User: The target is the Arm DNA-binding domain-containing protein from Vibrio breoganii.

Target sequence: AHIRIRPNGRIQFDIHIFGVRFREGTKMMATPSNLNKAKAMLKRMNAEIDLGTFEYRDYFPKSKKVARFEQLQRAKKP

Starting nanobody, numbered sequentially along the chain: QVQLQESGGGLVQAGGSLRLSCAASGSSISGLFVGWYRQAPGKQREFVAISDDLTAYYAGSVKGRFTISRDNAKNTVYLQMNSLEPEDTAVYYCNVGEDGIDYWGQGTQVTVSA

The predicted pose of the binder on its target:
Amino acid sequence: AHIRIRPNGRIQFDIHIFGVRFREGTKMMATPSNLNKAKAMLKRMNAEIDLGTFEYRDYFPKSKKVARFEQLQRAKKP
Amino acid sequence: QVQLQESGGGLVQAGGSLRLSCAASGSSISGLFVGWYRQAPGKQREFVAISDDLTAYYAGSVKGRFTISRDNAKNTVYLQMNSLEPEDTAVYYCNVGEDGIDYWGQGTQVTVSA
Repeated sequence: AHIRIRPNGRIQFDIHIFGVRFREGTKMMATPSNLNKAKAMLKRMNAEIDLGTFEYRDYFPKSKKVARFEQLQRAKKP
Repeated sequence: QVQLQESGGGLVQAGGSLRLSCAASGSSISGLFVGWYRQAPGKQREFVAISDDLTAYYAGSVKGRFTISRDNAKNTVYLQMNSLEPEDTAVYYCNVGEDGIDYWGQGTQVTVSA
């Protein structure tokens, strides 16, 4: 996963998992405190992705993309 | 509490260069994001550049012309501004985030004449 700063100055998370790219915008403007927070979140997300324990809803519970993530996640279970 | 002091602003002709400095005290900037913002008269403060020790981000309008750097031993962040244009005229502010709080300097004026 990676951090991008959108043209409007807001922080975005780009998450690549299950062969799909999820782009999750935030309301956080690119300030040092918000980027420090985003960096900590990114490190945690990447560790969880590597371990296979990442849950989209834990980070973005109100995102409309939760349903698609969980559908793909269920399709990958043995 | 972090205190920030910007310096290096001034008057420069278009096409010229300036290097801004942001000296921090009260806490180390190592491992933290430090950024530069600017505000022209009658406009909102806008993002210019921000970095931590590893990664730098730039506004599209300054990418390729401005370079953010740091010297953690001097607890100082720099903004090298090349190929300056009149549209770069603004008060430039640095800021640092620590413990969920953004600390701002008082700003340094940059004026670019045609």

Advisor: All structures and binding outcomes here are computed predictions, not measurements.

User: What happens in round one, with Gly31 to Ile and Phe33 to Tyr in the binder's CDR1?

Advisor: The pair scores below the starting design, which remains the incumbent. Binder Gly31 has no stable contact, while Phe33 rests against the target's helical Pro32, Leu35, Asn36 and Lys39. The variant cannot be placed reliably, and either swap could be responsible.

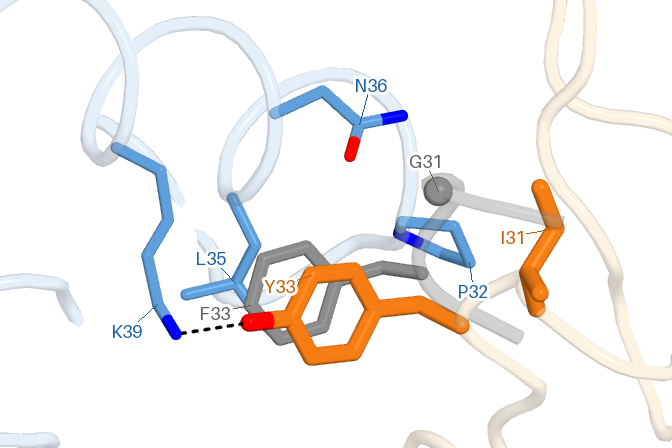
Phe33 to Tyr and Gly31 to Ile near target Pro32, Leu35, Asn36 and Lys39, with old side chains gray, new ones orange and target residues blue. Each close-up shows one of several predicted models, with close polar atoms joined by dashes; the text counts only contacts that most of the models share.

User: And Phe33 to Tyr with Leu32 to Asn and Gly35 to Ala, all in CDR1?

Advisor: This set is predicted to boost binding and becomes the incumbent. Tyr33 still lies against target Pro32, Leu35 and Lys39, and adds a hydrogen bond to Lys39. Binder Ala35 grazes target Ala30 as well as Pro32, while position 32 stays off the interface.

Elsewhere, binder Phe47 reaches target Gly9, Ile50 reaches Ala30, and Gly60 makes a backbone hydrogen bond with Pro7, though binder Tyr57 leaves Ile3. No swap earns sole credit, but Tyr33 can evidently be accommodated, casting suspicion on Ile31 in round one.

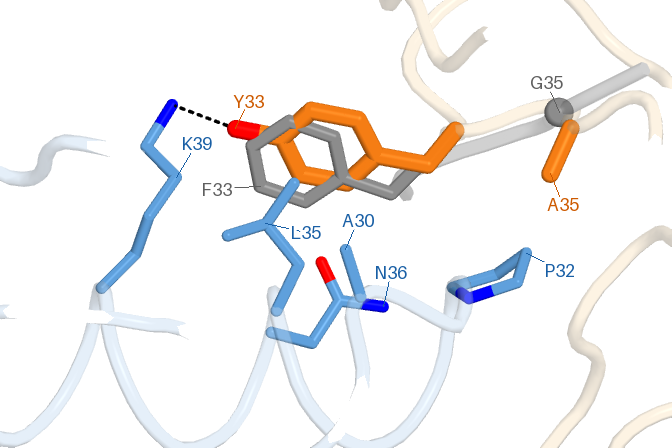
Phe33 to Tyr and Gly35 to Ala with target Ala30, Pro32, Leu35, Asn36 and Lys39.

User: What about Asp102 to Tyr in CDR3?

Advisor: It scores far below the incumbent. Asp102 hydrogen-bonds to target Thr31 and to both the side chain and backbone of Ser33, where a loop enters a helix. A small carboxylate suits the hydroxyls and exposed backbone NH groups typical of such a site. Tyrosine probably cannot reproduce that fit, and no dependable pose emerges.

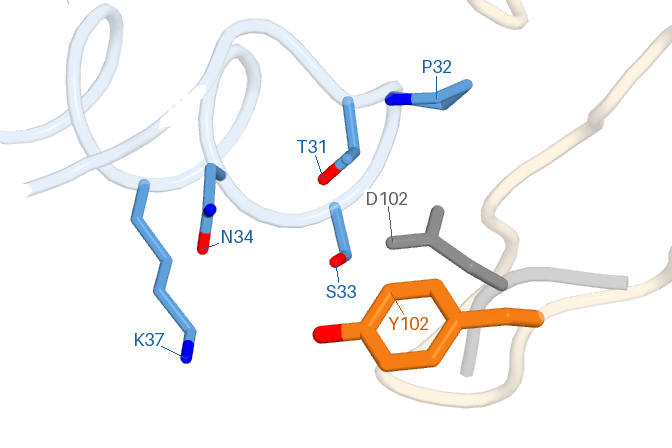
Asp102 to Tyr, laid onto the earlier pose, near target Thr31, Pro32 and Ser33.

User: Round four pairs Tyr57 to Trp in CDR2 with Asn95 to Arg in CDR3. How does it fare?

Advisor: The pair is predicted to diminish binding sharply. In the incumbent, Tyr57 leans on the target's strand residue Ile5, and Asn95 on Pro32. The variant's placement is uncertain. A long, charged arginine may fit poorly against proline, but this round cannot separate the swaps.

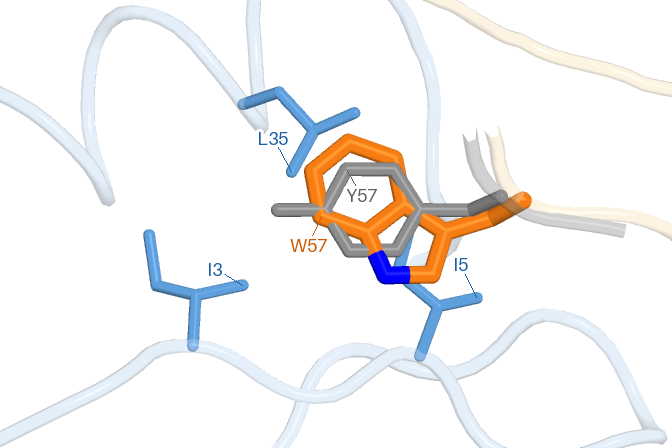
Tyr57 to Trp beside target Ile3, Ile5 and Leu35.

User: How about Gly31 to Asn in CDR1, with Thr55 to Glu and Ala56 to Ile in CDR2?

Advisor: The result is about level, so the incumbent stays. None of the original residues holds a lasting contact, and neither does Asn31 or Ile56. Glu55 forms a salt bridge with target Lys39, yet that brings no net gain.

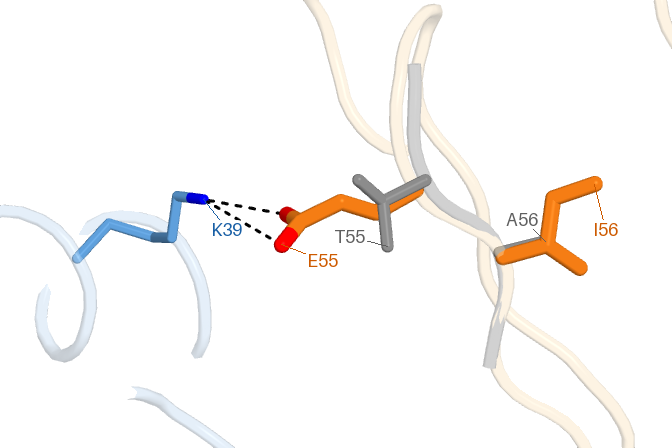
Thr55 to Glu and Ala56 to Ile with target Lys39.

User: What do Tyr33 to Leu and Asp102 to Glu do?

Advisor: Together they score well below the incumbent. Leucine gives up the ring that covers target Pro32 and Leu35, and the hydroxyl that bonds to Lys39. Glutamate keeps its charge but may overshoot target Thr31 and Ser33. With no trustworthy pose, both explanations remain tentative.

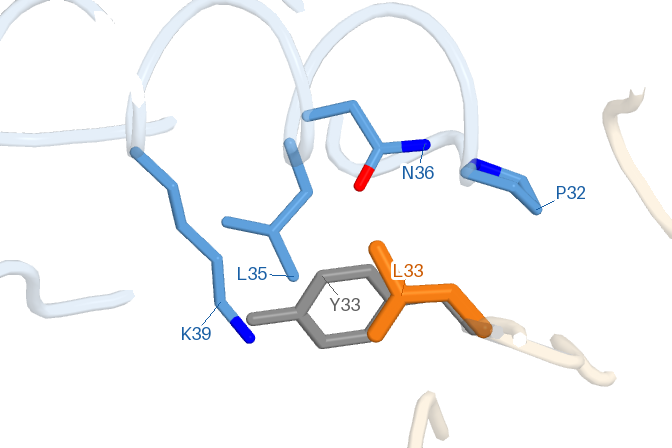
Tyr33 to Leu near target Pro32, Leu35, Asn36 and Lys39.

User: And Asn95 to Asp with Gly100 to Tyr, both in CDR3?

Advisor: A large drop in binding is predicted. Asn95 sits against target Pro32, and Gly100 only brushes Ser33. The model cannot settle on a complex; charge beside the nonpolar proline or added bulk in the binder's loop could be the cause.

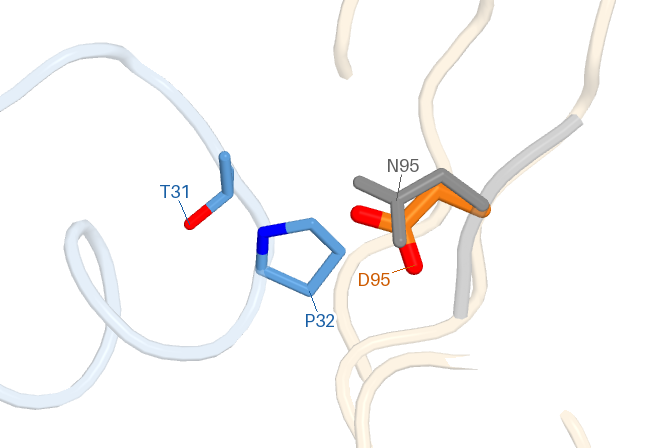
Asn95 to Asp, laid onto the earlier pose, near target Thr31 and Pro32.

User: What does Tyr57 to Trp do alone?

Advisor: It scores above the incumbent and is carried forward. Both rings rest on target Ile5, so the contacts don't reveal why, although tryptophan may fit that hydrophobic side chain better. The result points to Arg95 as the likely trouble in round four.

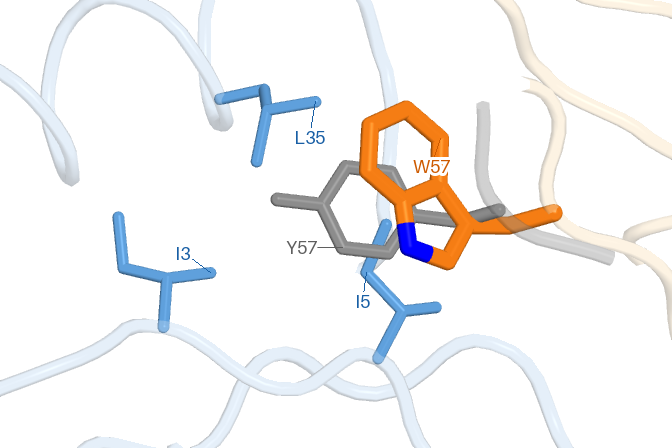
Tyr57 to Trp with target Ile3, Ile5 and Leu35.

User: Round nine combines Tyr58 to Asn in CDR2 with Asp102 to Gly. What follows?

Advisor: The combination falls far below the incumbent, with no reliable pose. Tyr58 only skims target Pro7, whereas Asp102 bonds to Thr31 and Ser33. Losing the carboxylate is the more obvious suspect, though Asn58 may contribute.

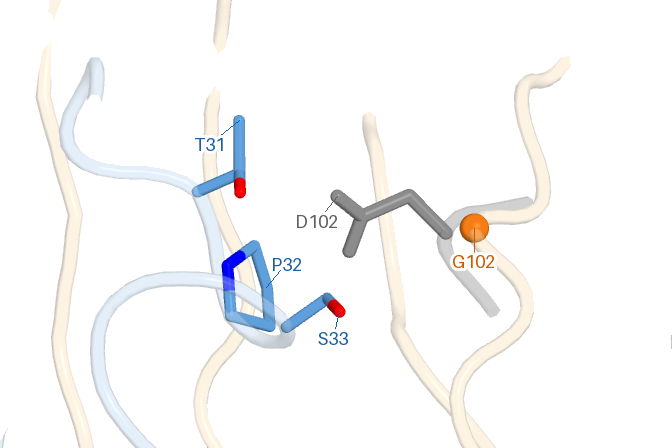
Asp102 to Gly near target Thr31, Pro32 and Ser33.

User: What about Asn95 to Gly by itself?

Advisor: This swap is predicted to diminish binding greatly. It removes the side chain that meets target Pro32, and the complex becomes uncertain. Glycine may leave a gap there or loosen the base of CDR3.

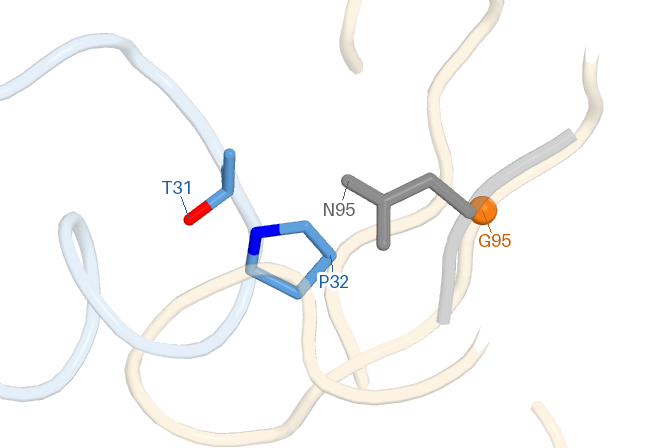
Asn95 to Gly, laid onto the earlier pose, near target Thr31 and Pro32.

User: And Trp57 to His?

Advisor: It scores about even with the incumbent, so Trp57 stays. Histidine also lies against target Ile5, while binder Tyr33 loses a contact with Asn36. Since a smaller ring does about as well, size alone is unlikely to explain tryptophan's edge over tyrosine.

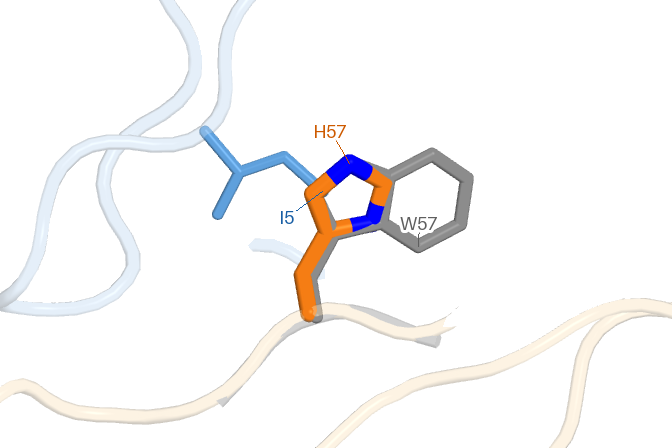
Trp57 to His beside target Ile5.

User: How does Ala59 to Pro in CDR2 fare with Asn95 to Asp?

Advisor: The pair lands far below the incumbent and has no credible pose. Ala59 lightly touches target Pro7, and proline could distort the binder's backbone there. Asp95 again puts charge where Asn95 meets target Pro32, making it suspect, though it is not tested alone.

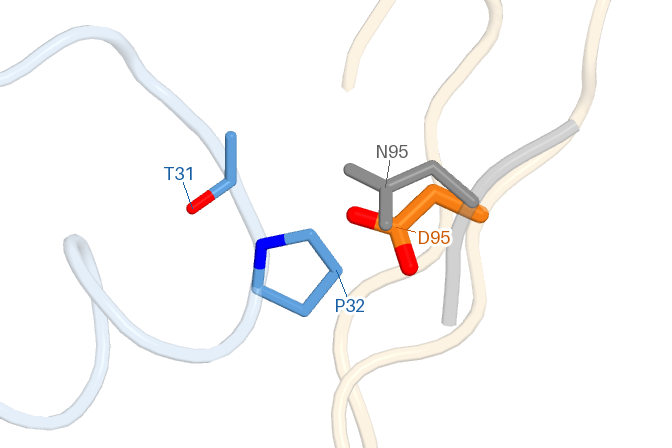
Asn95 to Asp, laid onto the earlier pose, beside target Thr31 and Pro32.

User: What happens with Ile101 to Tyr in CDR3?

Advisor: Predicted binding is essentially unchanged, and the incumbent keeps Ile101. Either side chain just grazes target Ser33, suggesting that this position has spare room and little to grip.

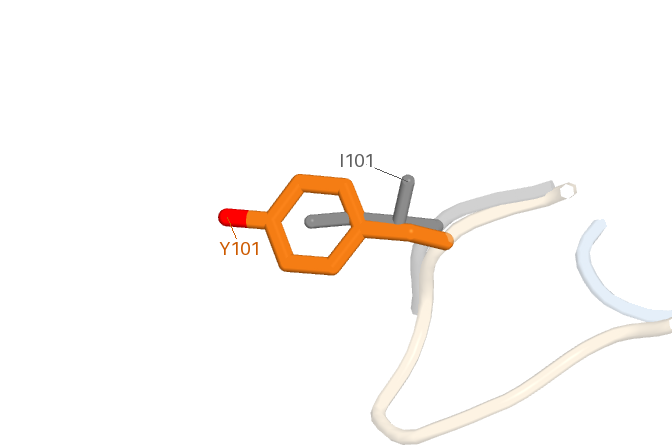
Ile101 to Tyr, with no target residue close enough to be drawn.

User: And Tyr58 to Thr with Ala59 to Val?

Advisor: These swaps score far below the incumbent, leaving the pose unresolved. Both original residues make only glancing contact with target Pro7, which hardly explains the loss. Two beta-branched replacements might disturb the neighboring backbone bond from binder Gly60 to Pro7.

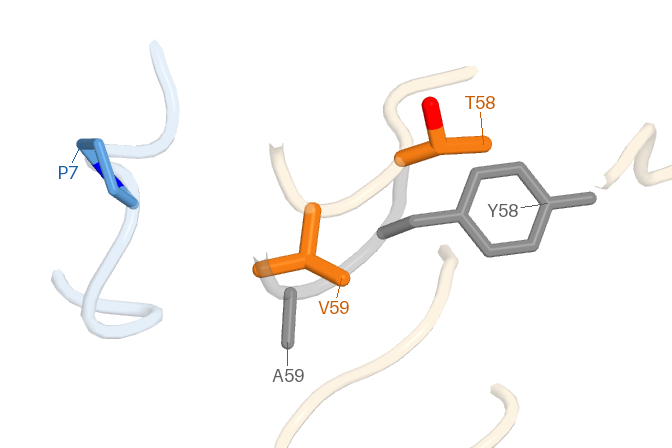
Tyr58 to Thr and Ala59 to Val near target Pro7.

User: Round fifteen brings Tyr33 to Lys, Ile101 to Val and Asp102 to Ser. What is the prediction?

Advisor: The set is expected to diminish binding severely, and no convincing pose appears. Lysine replaces the ring on the target's helix with a positive charge near Lys39. Serine may be too short to match Asp102's bonds to target Thr31 and Ser33. Position 101 is peripheral, but the blame cannot be divided.

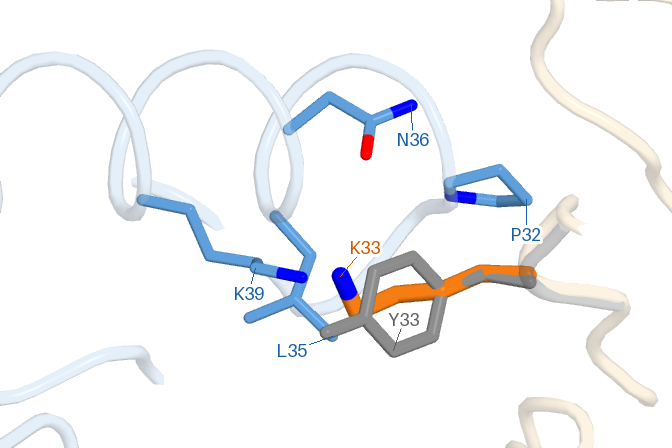
Tyr33 to Lys, laid onto the earlier pose, near target Pro32, Leu35, Asn36 and Lys39.

User: What about Asn95 to Ile with Glu98 to Arg, both in CDR3?

Advisor: The pair scores above the incumbent and replaces it. Ile95 meets target Pro32 as asparagine does, but offers a nonpolar surface that plausibly suits the proline ring better. Position 98 has no persistent contact before or after, though its charge reversal could matter. Binder Tyr37 gains packing on target Ala30, while Tyr33 loses its hydrogen bond to Lys39.

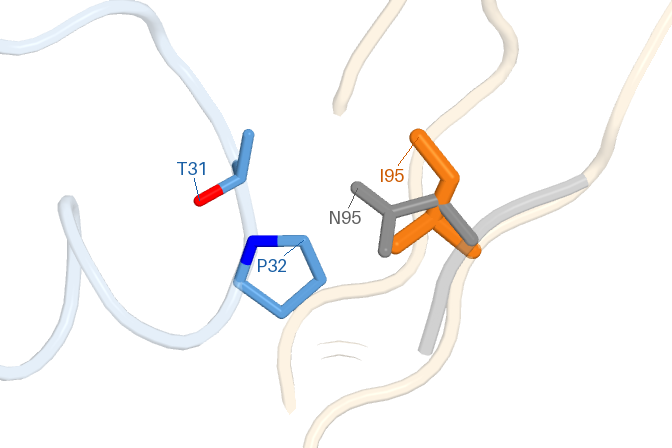
Asn95 to Ile beside target Thr31 and Pro32.

User: And Gly97 to Arg, Gly100 to Ser and Ile101 to Pro?

Advisor: Predicted binding falls steeply, and the variant cannot be positioned with confidence. Gly97 skims target Pro32, while Gly100 and Ile101 skim Ser33. Replacing both glycines and adding proline may reshape CDR3 and displace the binder's Asp102.

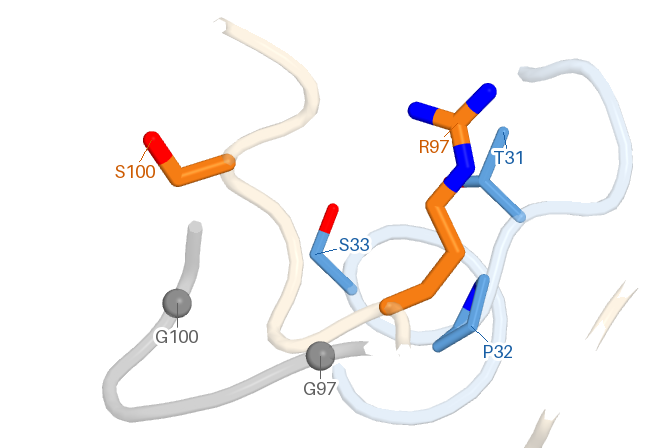
Gly97 to Arg and Gly100 to Ser, laid onto the earlier pose, near target Thr31, Pro32 and Ser33.

User: What if Tyr33 to Phe, Trp57 to Tyr and Ile95 to Asn restore those starting residues?

Advisor: The reversal scores far below the incumbent. Phe33 covers the same helical residues, Asn95 still meets target Pro32, and Tyr57 touches Ile3 and Leu35 as well as Ile5. Binder Asp52 even regains a salt bridge with Lys39. However, binder Tyr37 loses its packing on target Thr31, Phe47 on Asn8, and Ile50 on Ala30. A snug fit against these target loops seems to matter more than the added contacts.

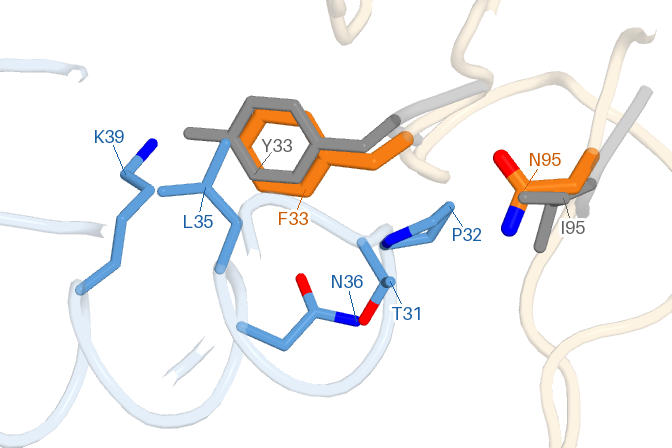
Tyr33 to Phe and Ile95 to Asn with target Thr31, Pro32, Leu35, Asn36 and Lys39.

User: How do Gly97 to Asn and Asp102 to Gln fare?

Advisor: They are predicted to diminish binding heavily, with no secure pose. Glutamine is longer than aspartate and uncharged, so it may fail to preserve the bonds to target Thr31 and Ser33. Asn97 could also crowd the spot where glycine brushes Pro32.

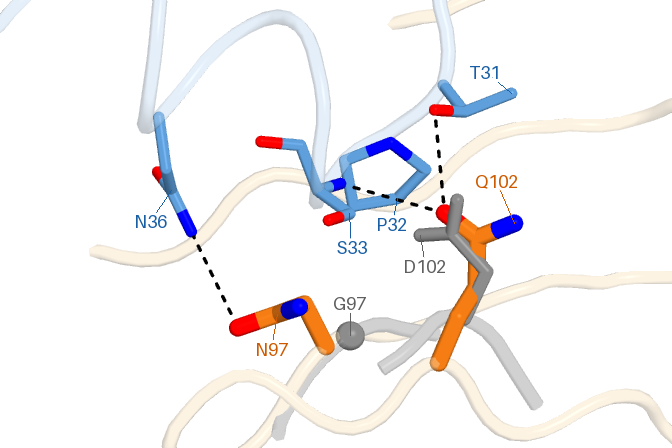
Asp102 to Gln and Gly97 to Asn near target Thr31, Pro32, Ser33 and Asn36.

User: Which design is best overall?

Advisor: The round sixteen design scores far above the start and has a confidently predicted interface. It carries Leu32 to Asn, Phe33 to Tyr, Gly35 to Ala, Tyr57 to Trp, Asn95 to Ile and Glu98 to Arg.

Its sequence is: QVQLQESGGGLVQAGGSLRLSCAASGSSISGNYVAWYRQAPGKQREFVAISDDLTAWYAGSVKGRFTISRDNAKNTVYLQMNSLEPEDTAVYYCIVGRDGIDYWGQGTQVTVSA

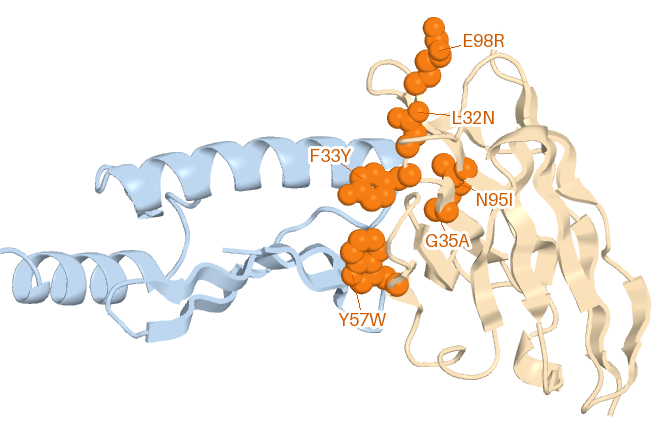
The whole final complex, with the target pale blue, the binder pale orange and side chains that differ from the start as orange spheres.

User: What does this target want from a binder?

Advisor: The predictions favor close packing around target Pro32, with a polar anchor beside it. Binder Asp102 supplies that anchor at target Thr31 and Ser33, and every variant replacing it scores far lower, though only tyrosine is tested alone. An aromatic ring at binder position 33, tyrosine in the best design, covers the target's helix. Position 95 appears to suit a medium-sized, nonpolar side chain such as isoleucine, and Trp57 or His57 suits target Ile5.

Binder Tyr37, Phe47 and Ile50 are never varied, but they pack around target Ala30, with Tyr37 bonding to its backbone and Gly60 to that of Pro7.

The predictions argue against glycine at binder position 95 and, less directly, against charge there, nonaromatic residues at 33, and disturbing Tyr58, Ala59 or the CDR3 glycines. They show no clear reward for a salt bridge to target Lys39.